The target was human mRNA turnover protein 4 homolog, a ribosome assembly factor. The modelled site comprised a loop near its N terminus and an adjacent, largely helical surface of aliphatic and charged side chains.

Target sequence: MPKSKRDKKVSLTKTAKKGLELKQNLIEELRKCVDTYKYLFIFSVANMRNSKLKDIRNAWKHSRMFFGKNKVMMVALGRSPSDEYKDNLHQVSKRLRGEVGLLFTNRTKEEVNEWFTKYTEMDYARAGNKAAFTVSLDPGPLEQFPHSMEPQLRQLGLPTALKRGVVTLLSDYEVCKEGDVLTPEQARVLKLFGYEMAEFKVTIKYMWDSQSGRFQQMGDDLPESASESTEESDSEDDD

Starting 64-residue minibinder: GEEEEQEELDREFEALFQDFRKMYEEKGGSSEAGLRKYAIYLAQLYYPDDDERLEAFLRWFARR

Predicted structure:
């Protein structure tokens, strides 16, 4: 190993120091939210779209939502009973895995669950998504497309031709079957024909109460095989 | 060999800790107990995706 770097002072780069400061600021904001709001909810997101999350933030102006940066959020809340910021927050940290976020609010469990249960937004599926239903196209004129698009439709795999200057589908064409993993071409066709099949959905999974410190799974009346859950035994803090 | 690699790692950790000390002092911190908590806190943020290096730092720091 070279030892030529006998620098008298080794310091963090400007970028590394700035990165640490940004993470510290996020932690301070998270802890402020813990101290300010009555309830903390853990939510998961299906078919994440930043624009939809922004719309939710606008609808919930008196609440705070955090999504992403799970490891920093774990540091903010604490990973064990000995280092948690408030009682039972280590239970929240254990669930910060995957596509999840935190919602801080004064709204009740019932209000939150009702709102997010009703809230869904459809969008176009992307390559790699599973098709939610089968789409097949019947032969005939495709008057929605200008004749100049016929080569592009053929390139996407559609059996098209121009008949009297009109783009025409020559035979039945199955775009996708329910359950198929969509190719980029299939997703493009679905979008061109206006088939939305990706549902943006936010699901509330867990709740923490700041007054009592109580942590619970949403739907306690109908627990999701809680006796078989490994969430409590899967904790790194048990070491 | 392994002893030389450990010594270089210890030097890296010492240099990092001195940077954490500077940051602590810039925020007005002065107690040794506060410094130790702050250094552990910053190490967790500095190594968020490198659990091996974080554990090595924490073991080194506990010996220090």
């Amino acid at each position: 190993m070279p030892k030529s770097k006998r620098d008298k002072k080794v310091s963090l780069t400007k970028t590394a120091k700035k990165g640490l400061e940004l993470k510290q600021n996020l932690i301070e904001e998270l802890r402020k939210c813990v101290d300010t709001y009555k309830y903390l909810f853990i939510f998961s997101v299906a078919n994440m779209r930043n624009s939809k999350l922004k719309d939710i933030r606008n609808a919930w102006k008196h609440s705070r939502m955090f999504f992403g940066k799970n490891k920093v959020m774990m540091v903010a809340l604490g990973r064990s009973p000995s280092d948690e910021y408030k009682d039972n927050l280590h239970q929240v940290s254990k669930r910060l895995r995957g596509e999840v976020g935190l919602l801080f609010t004064n709204r009740t469990k019932e209000e939150v669950n009702e709102w997010f249960t009703k809230y869904t937004e459809m969008d176009y599926a992307r390559a790699g998504n599973k098709a939610a239903f089968t789409v097949s196209l019947d032969p005939g004129p495709l008057e929605q497309f200008p004749h100049s698009m016929e080569p592009q439709l053929r390139q996407l795999g559609l059996p098209t031709a121009l008949k009297r200057g009109v783009v025409t589908l020559l035979s039945d064409y199955e775009v996708c079957k329910e359950g198929d993993v969509l190719t980029p071409e299939q997703a493009r066709v679905l979008k061109l024909f206006g088939y939305e099949m990706a549902e943006f959905k936010v699901t509330i999974k867990y709740m923490w109460d700041s007054q009592s410190g109580r942590f619970q799974q949403m739907g306690d009346d109908l627990p999701e095989s809680a006796s078989e859950s490994t969430e409590e035994s899967d904790s790194e803090d048990d070491d | 060999g392994e002893e030389e690699e450990q010594e270089e790692l210890d030097r890296e950790f010492e240099a990092l800790f001195q940077d954490f000390r500077k940051m602590y002092e810039e925020k007005g911190g002065s107690s040794e107990a506060g410094l130790r908590k702050y250094a552990i806190y910053l190490a967790q943020l500095y190594y968020p995706d490198d659990d091996e290096r974080l554990e090595a730092f924490l073991r080194w720091f506990a010996r220090r």

All structures and binding outcomes described here were computed by a predictive model rather than measured. Each candidate was built on, and compared with, the best design so far, called the reference.

## Candidate 1: position 46

Changing binder tyrosine 46 to phenylalanine, in helix 2, left predicted binding about the same. Neither design could be placed reliably on the target, so contacts offered no explanation. The starting design remained the reference.

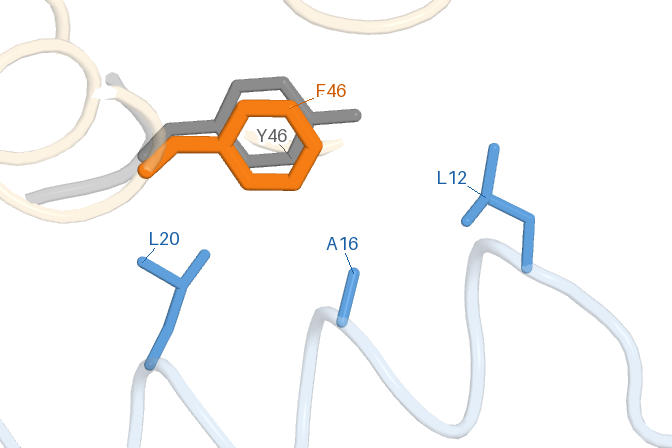
Tyrosine 46 to phenylalanine is shown with the old side chain in gray, the new in orange, and target Leu12, Ala16 and Leu20 in blue. The close-ups each come from a single predicted structure, whose polar contacts are dashed; some don't hold up in repeat predictions, and the text doesn't count them.

## Candidate 2: position 19

Changing binder aspartate 19 to asparagine, in helix 1, probably weakened predicted binding. A negative charge was removed, but with the binder's placement still uncertain, no interaction could be blamed. The change was dropped.

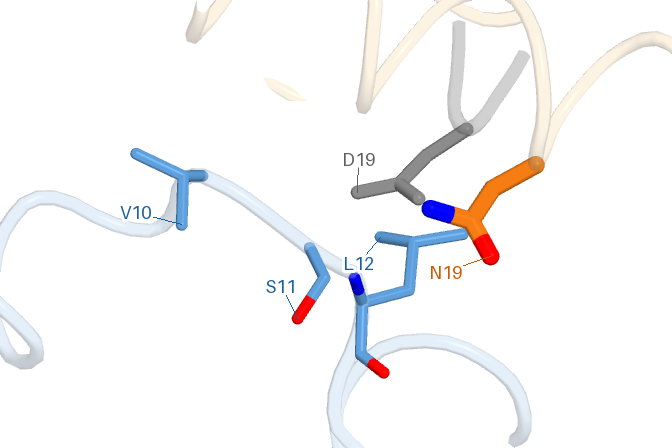
Aspartate 19 to asparagine is shown with target Val10, Ser11 and Leu12.

## Candidate 3: position 48

Changing binder proline 48 to isoleucine, in the loop after helix 2, made predicted binding far stronger. The previously unsettled binder now had a defined position, with Ile48 against target Lys71 and Val72. The branched hydrocarbon plausibly suited the valine and the lysine's aliphatic stem, although removing proline may also have relaxed the loop. This candidate became the reference.

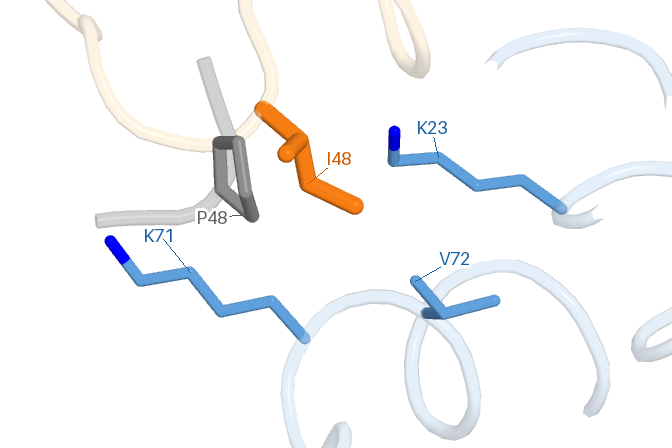
Proline 48 to isoleucine is shown with target Lys23, Lys71 and Val72.

## Candidate 4: positions 16 and 23

Two changes in binder helix 1, leucine 16 to valine and methionine 23 to isoleucine, gave a poorer predicted binder. Leu16 had touched target Leu12 and made a backbone hydrogen bond to Ser11, whereas Val16 held no stable contact. Met23 had rested on target Lys17 and Leu20, which Ile23 only grazed. The shorter side chains may have lacked reach, and neither was kept.

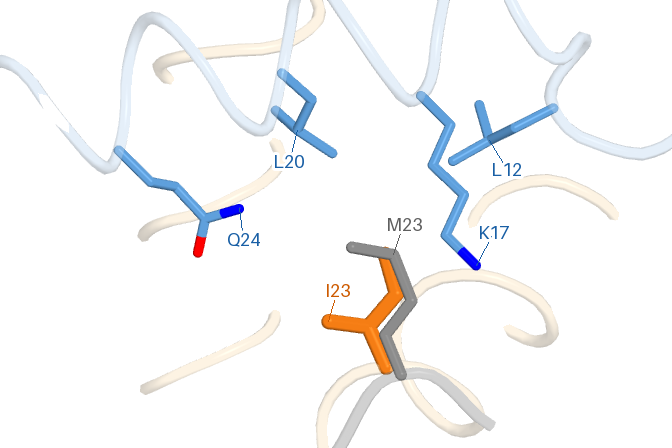
Methionine 23 to isoleucine is shown with target Leu12, Lys17, Leu20 and Gln24.

## Candidate 5: positions 12 and 48

Changing binder glutamate 12 to isoleucine and isoleucine 48 to valine was disfavored by the calculation. Position 12, in helix 1, had no lasting target contact in either form, and Val48 still met target Lys71 and Val72, so local contacts did not explain the result. Elsewhere, binder Phe20 lost target Leu12, and binder Met23 and Glu26 lost Lys17, suggesting that helix 1 had shifted. The reference stood.

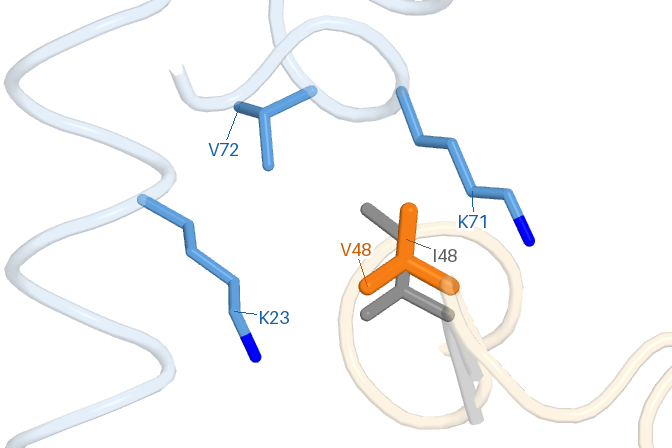
Isoleucine 48 to valine is shown with target Lys23, Lys71 and Val72.

## Candidate 6: positions 19 and 41

With binder aspartate 19 changed to tyrosine and tyrosine 41 to methionine, predicted binding was weaker. Tyr19 lay along target Val10, Ser11 and Leu12 but lacked the aspartate's hydrogen bond to the Leu12 backbone, and binder Leu16 and Phe20 lost Leu12. In helix 2, Met41 preserved the contacts with target Gln24 and Ile27. A disturbed hold on the target loop was a possible cause, though the changes were not separated. Both were discarded.

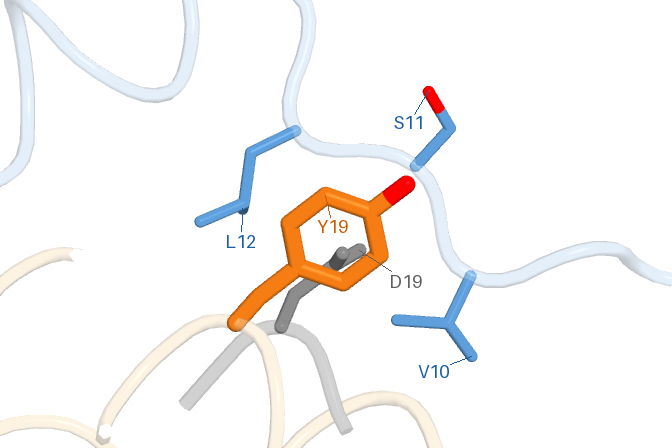
Aspartate 19 to tyrosine is shown with target Val10, Ser11 and Leu12.

## Candidate 7: positions 41 and 46

Changing binder tyrosine 41 to glutamate and tyrosine 46 to phenylalanine produced a better predicted binder. Glu41 gave up the tyrosine's contact with target Gln24, retained Ile27 and added a salt bridge to Arg31. Phe46 sat against target Leu12 and Leu20, as Tyr46 had. The new charge pair was a plausible contributor, but was not tested alone. Both changes entered the reference.

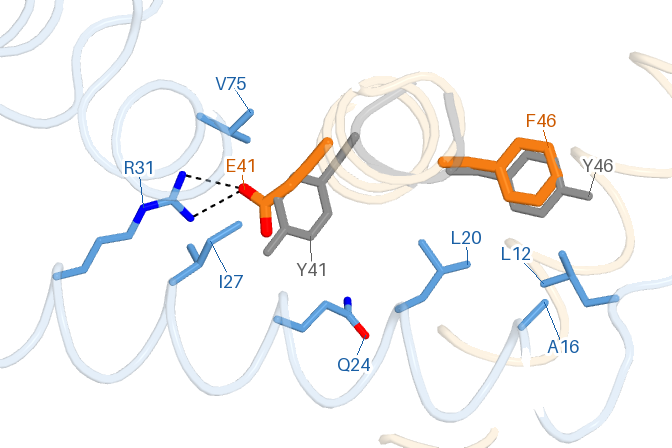
Tyrosine 41 to glutamate and tyrosine 46 to phenylalanine are shown with target Leu12, Leu20, Ile27 and Arg31.

## Candidate 8: positions 41 and 46

Together, changing binder glutamate 41 to valine and phenylalanine 46 to isoleucine was expected to hurt binding. Val41 still touched target Ile27 but could not pair with Arg31. Ile46 retained target Leu12 and Leu20 and added Lys8, while binder Asp19 and Phe20 lost their packing against Leu12. Either the missing salt bridge or the rearranged loop contacts could have mattered. The reference was retained.

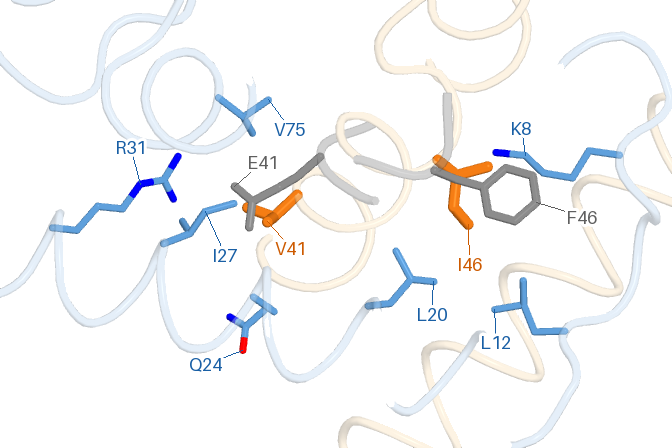
Glutamate 41 to valine and phenylalanine 46 to isoleucine are shown with target Lys8, Leu12, Leu20, Ile27 and Arg31.

## Candidate 9: positions 16 and 46

Changing binder leucine 16 to isoleucine and phenylalanine 46 to tyrosine made little difference to predicted binding. Position 16 traded target Leu12 for Ser11. Tyr46 kept the packing against target Leu12 and Leu20 and added a hydrogen bond to the Ser11 backbone. The effects may have been small or may have cancelled, and neither change was adopted.

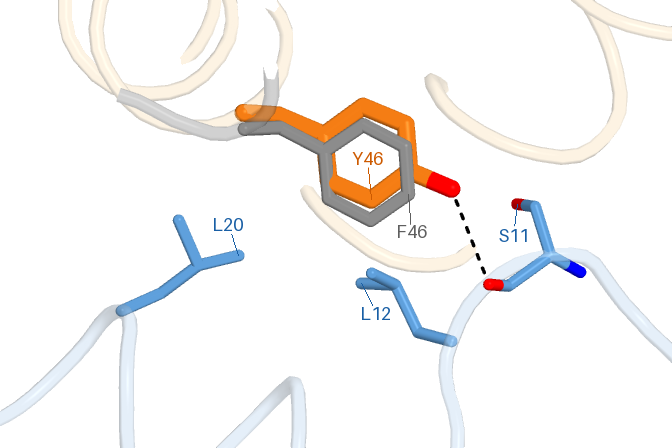
Phenylalanine 46 to tyrosine is shown with target Ser11, Leu12 and Leu20.

## Candidate 10: positions 42 and 44

Two changes in binder helix 2, leucine 42 to asparagine and glutamine 44 to tryptophan, made predicted binding far weaker. Leu42 had pressed against target Gln24, whereas Asn42 only brushed it and Leu20. Trp44 kept target Val75 and added Arg79, but binder Tyr38 lost Gln24 and binder Glu41 lost Ile27. A polar group at a packing position, a bulky ring, or both may have unseated the helix. The pair was rejected.

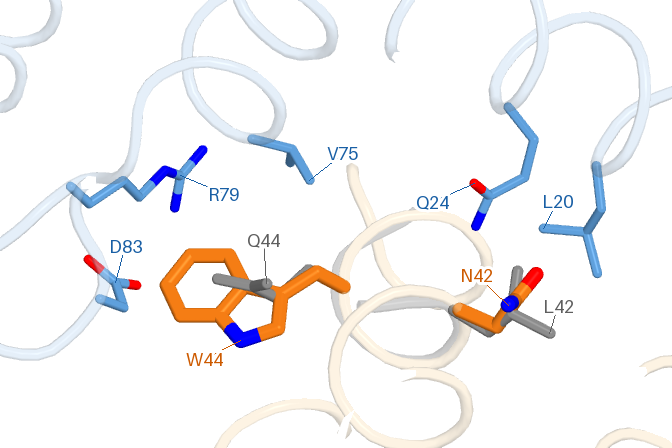
Leucine 42 to asparagine and glutamine 44 to tryptophan are shown with target Leu20, Gln24, Val75 and Arg79.

## Candidate 11: positions 16 and 46

After binder leucine 16 was changed to phenylalanine and phenylalanine 46 to valine, predicted binding was essentially level. Phe16 reached target Ser11 as well as Leu12, while Val46 kept Leu20 but lost Leu12. Added bulk at one position may have offset its removal at the other. The reference did not change.

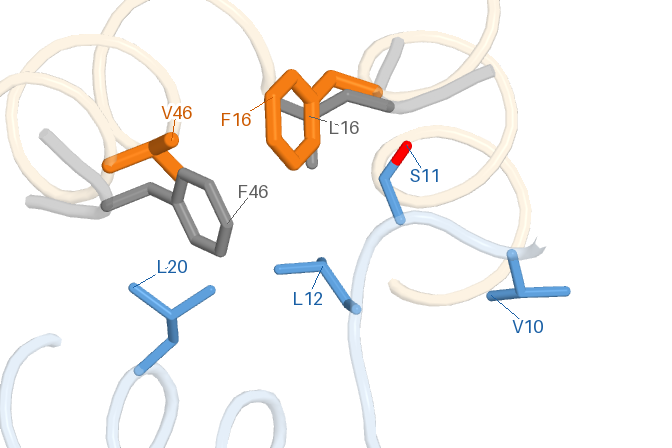
Leucine 16 to phenylalanine and phenylalanine 46 to valine are shown with target Val10, Ser11, Leu12 and Leu20.

## Candidate 12: positions 15 and 38

Changing binder alanine 15 to valine and tyrosine 38 to asparagine was favored by the calculation. In helix 1, Val15 settled against target Val10, which alanine had scarcely reached. In helix 2, Asn38 lost the ring's packing but kept a hydrogen bond to target Gln24, and binder Glu41 gained one to the same residue. Fuller hydrophobic contact and extra hydrogen bonding may both have contributed. This candidate became the reference.

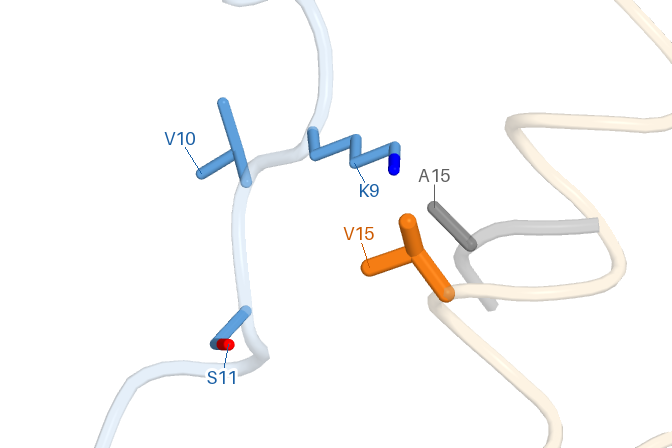
Alanine 15 to valine is shown with target Lys9, Val10 and Ser11.

## Candidate 13: position 4

Changing binder glutamate 4 to proline was about neutral for predicted binding. Neither residue engaged the target consistently, and proline was probably tolerated because it lay near the start of helix 1. It was not carried forward.

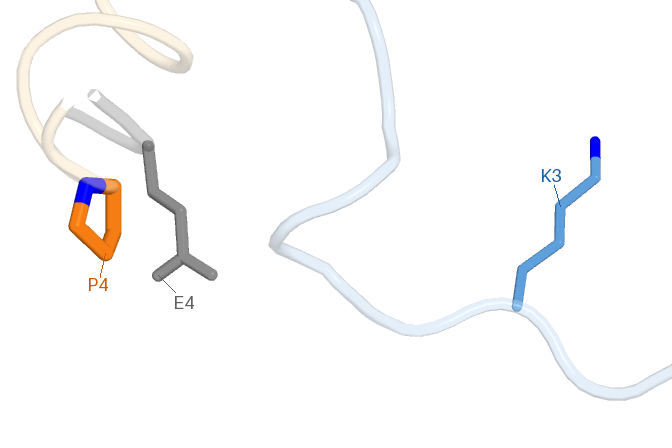
Glutamate 4 to proline is shown with target Lys3.

## Candidate 14: positions 15 and 19

Changing binder valine 15 to glutamate and aspartate 19 to glutamate gave a comparable predicted binder. Glu15 kept target Val10, hydrogen-bonded to its backbone and also touched Lys9. Glu19 lost the hydrogen bond to the target Leu12 backbone but formed a salt bridge with Lys17. Gains and losses appeared to balance, and the reference stayed.

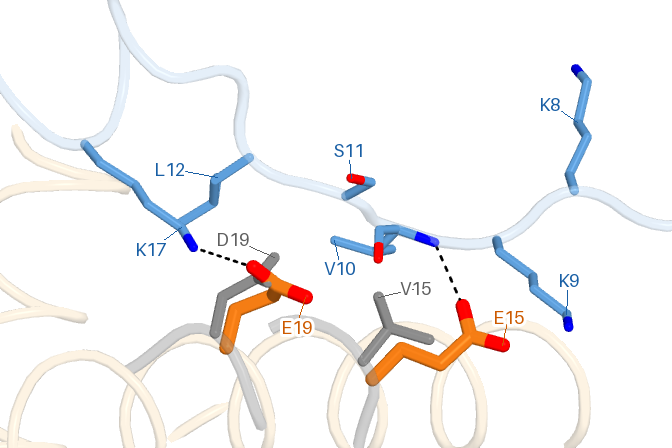
Valine 15 to glutamate and aspartate 19 to glutamate are shown with target Lys9, Val10, Leu12 and Lys17.

## Candidate 15: position 49

Changing binder aspartate 49 to glutamine, in the loop after helix 2, weakened predicted binding slightly. Asp49 had formed a salt bridge with target Lys71, which the neutral glutamine hardly contacted. The charge pair therefore seemed to make a modest contribution, and aspartate was retained.

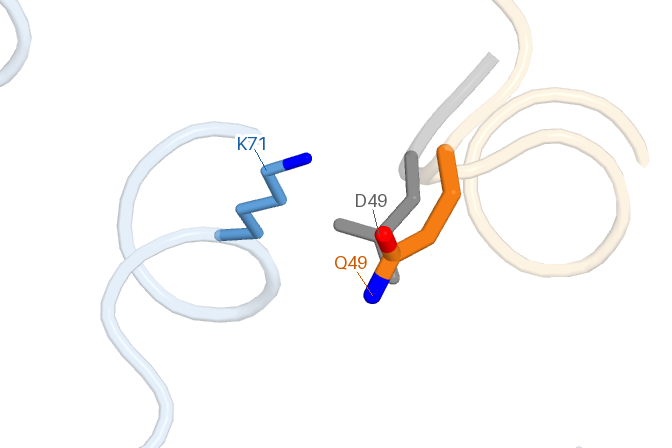
Aspartate 49 to glutamine is shown with target Lys71.

## Final design and target preferences

Candidate 12 was the best design overall, a far better predicted binder than the start, with a confidently modelled interface. It carried Val15, Asn38, Glu41, Phe46 and Ile48 as its changes.

Final sequence: GEEEEQEELDREFEVLFQDFRKMYEEKGGSSEAGLRKNAIELAQLFYIDDDERLEAFLRWFARR

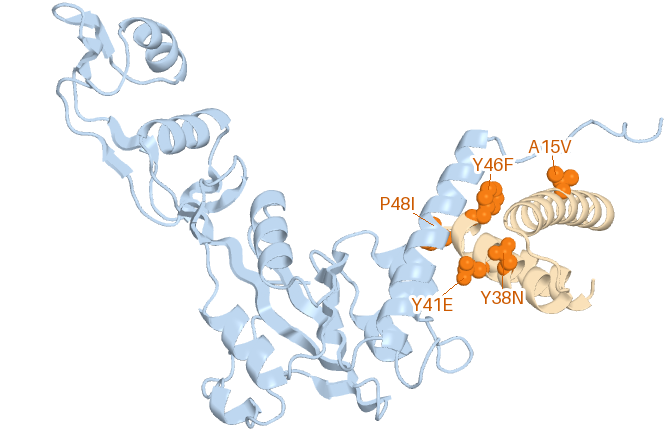
The final complex is shown with the target in pale blue, the binder in pale orange and the changed side chains as orange spheres.

The predictions favored a hydrophobic binder face edged by acidic residues. The clearest single preference was for isoleucine over proline at binder position 48, against target Lys71 and Val72. Binder Leu42 and the never-varied Leu45 covered the target helices, while Val15, Leu16, Phe20 and Phe46 held the target loop at Val10 and Leu12. Positions 16 and 46 tolerated some other hydrophobic pairings.

Among polar residues, the favored design placed binder Glu41 and Asp49 opposite target Arg31 and Lys71, Asn38 within hydrogen-bonding reach of Gln24, and an acidic side chain at position 19 beside Leu12 and Lys17.

The predictions argued against removing the charge at binder position 49 (slightly), 19 (probably) or 41 (tested only in a pair). They also disfavored the paired changes that shortened positions 16 and 23, or combined Ile12 with Val48, and most strongly the combination of a polar Asn42 with a bulky Trp44.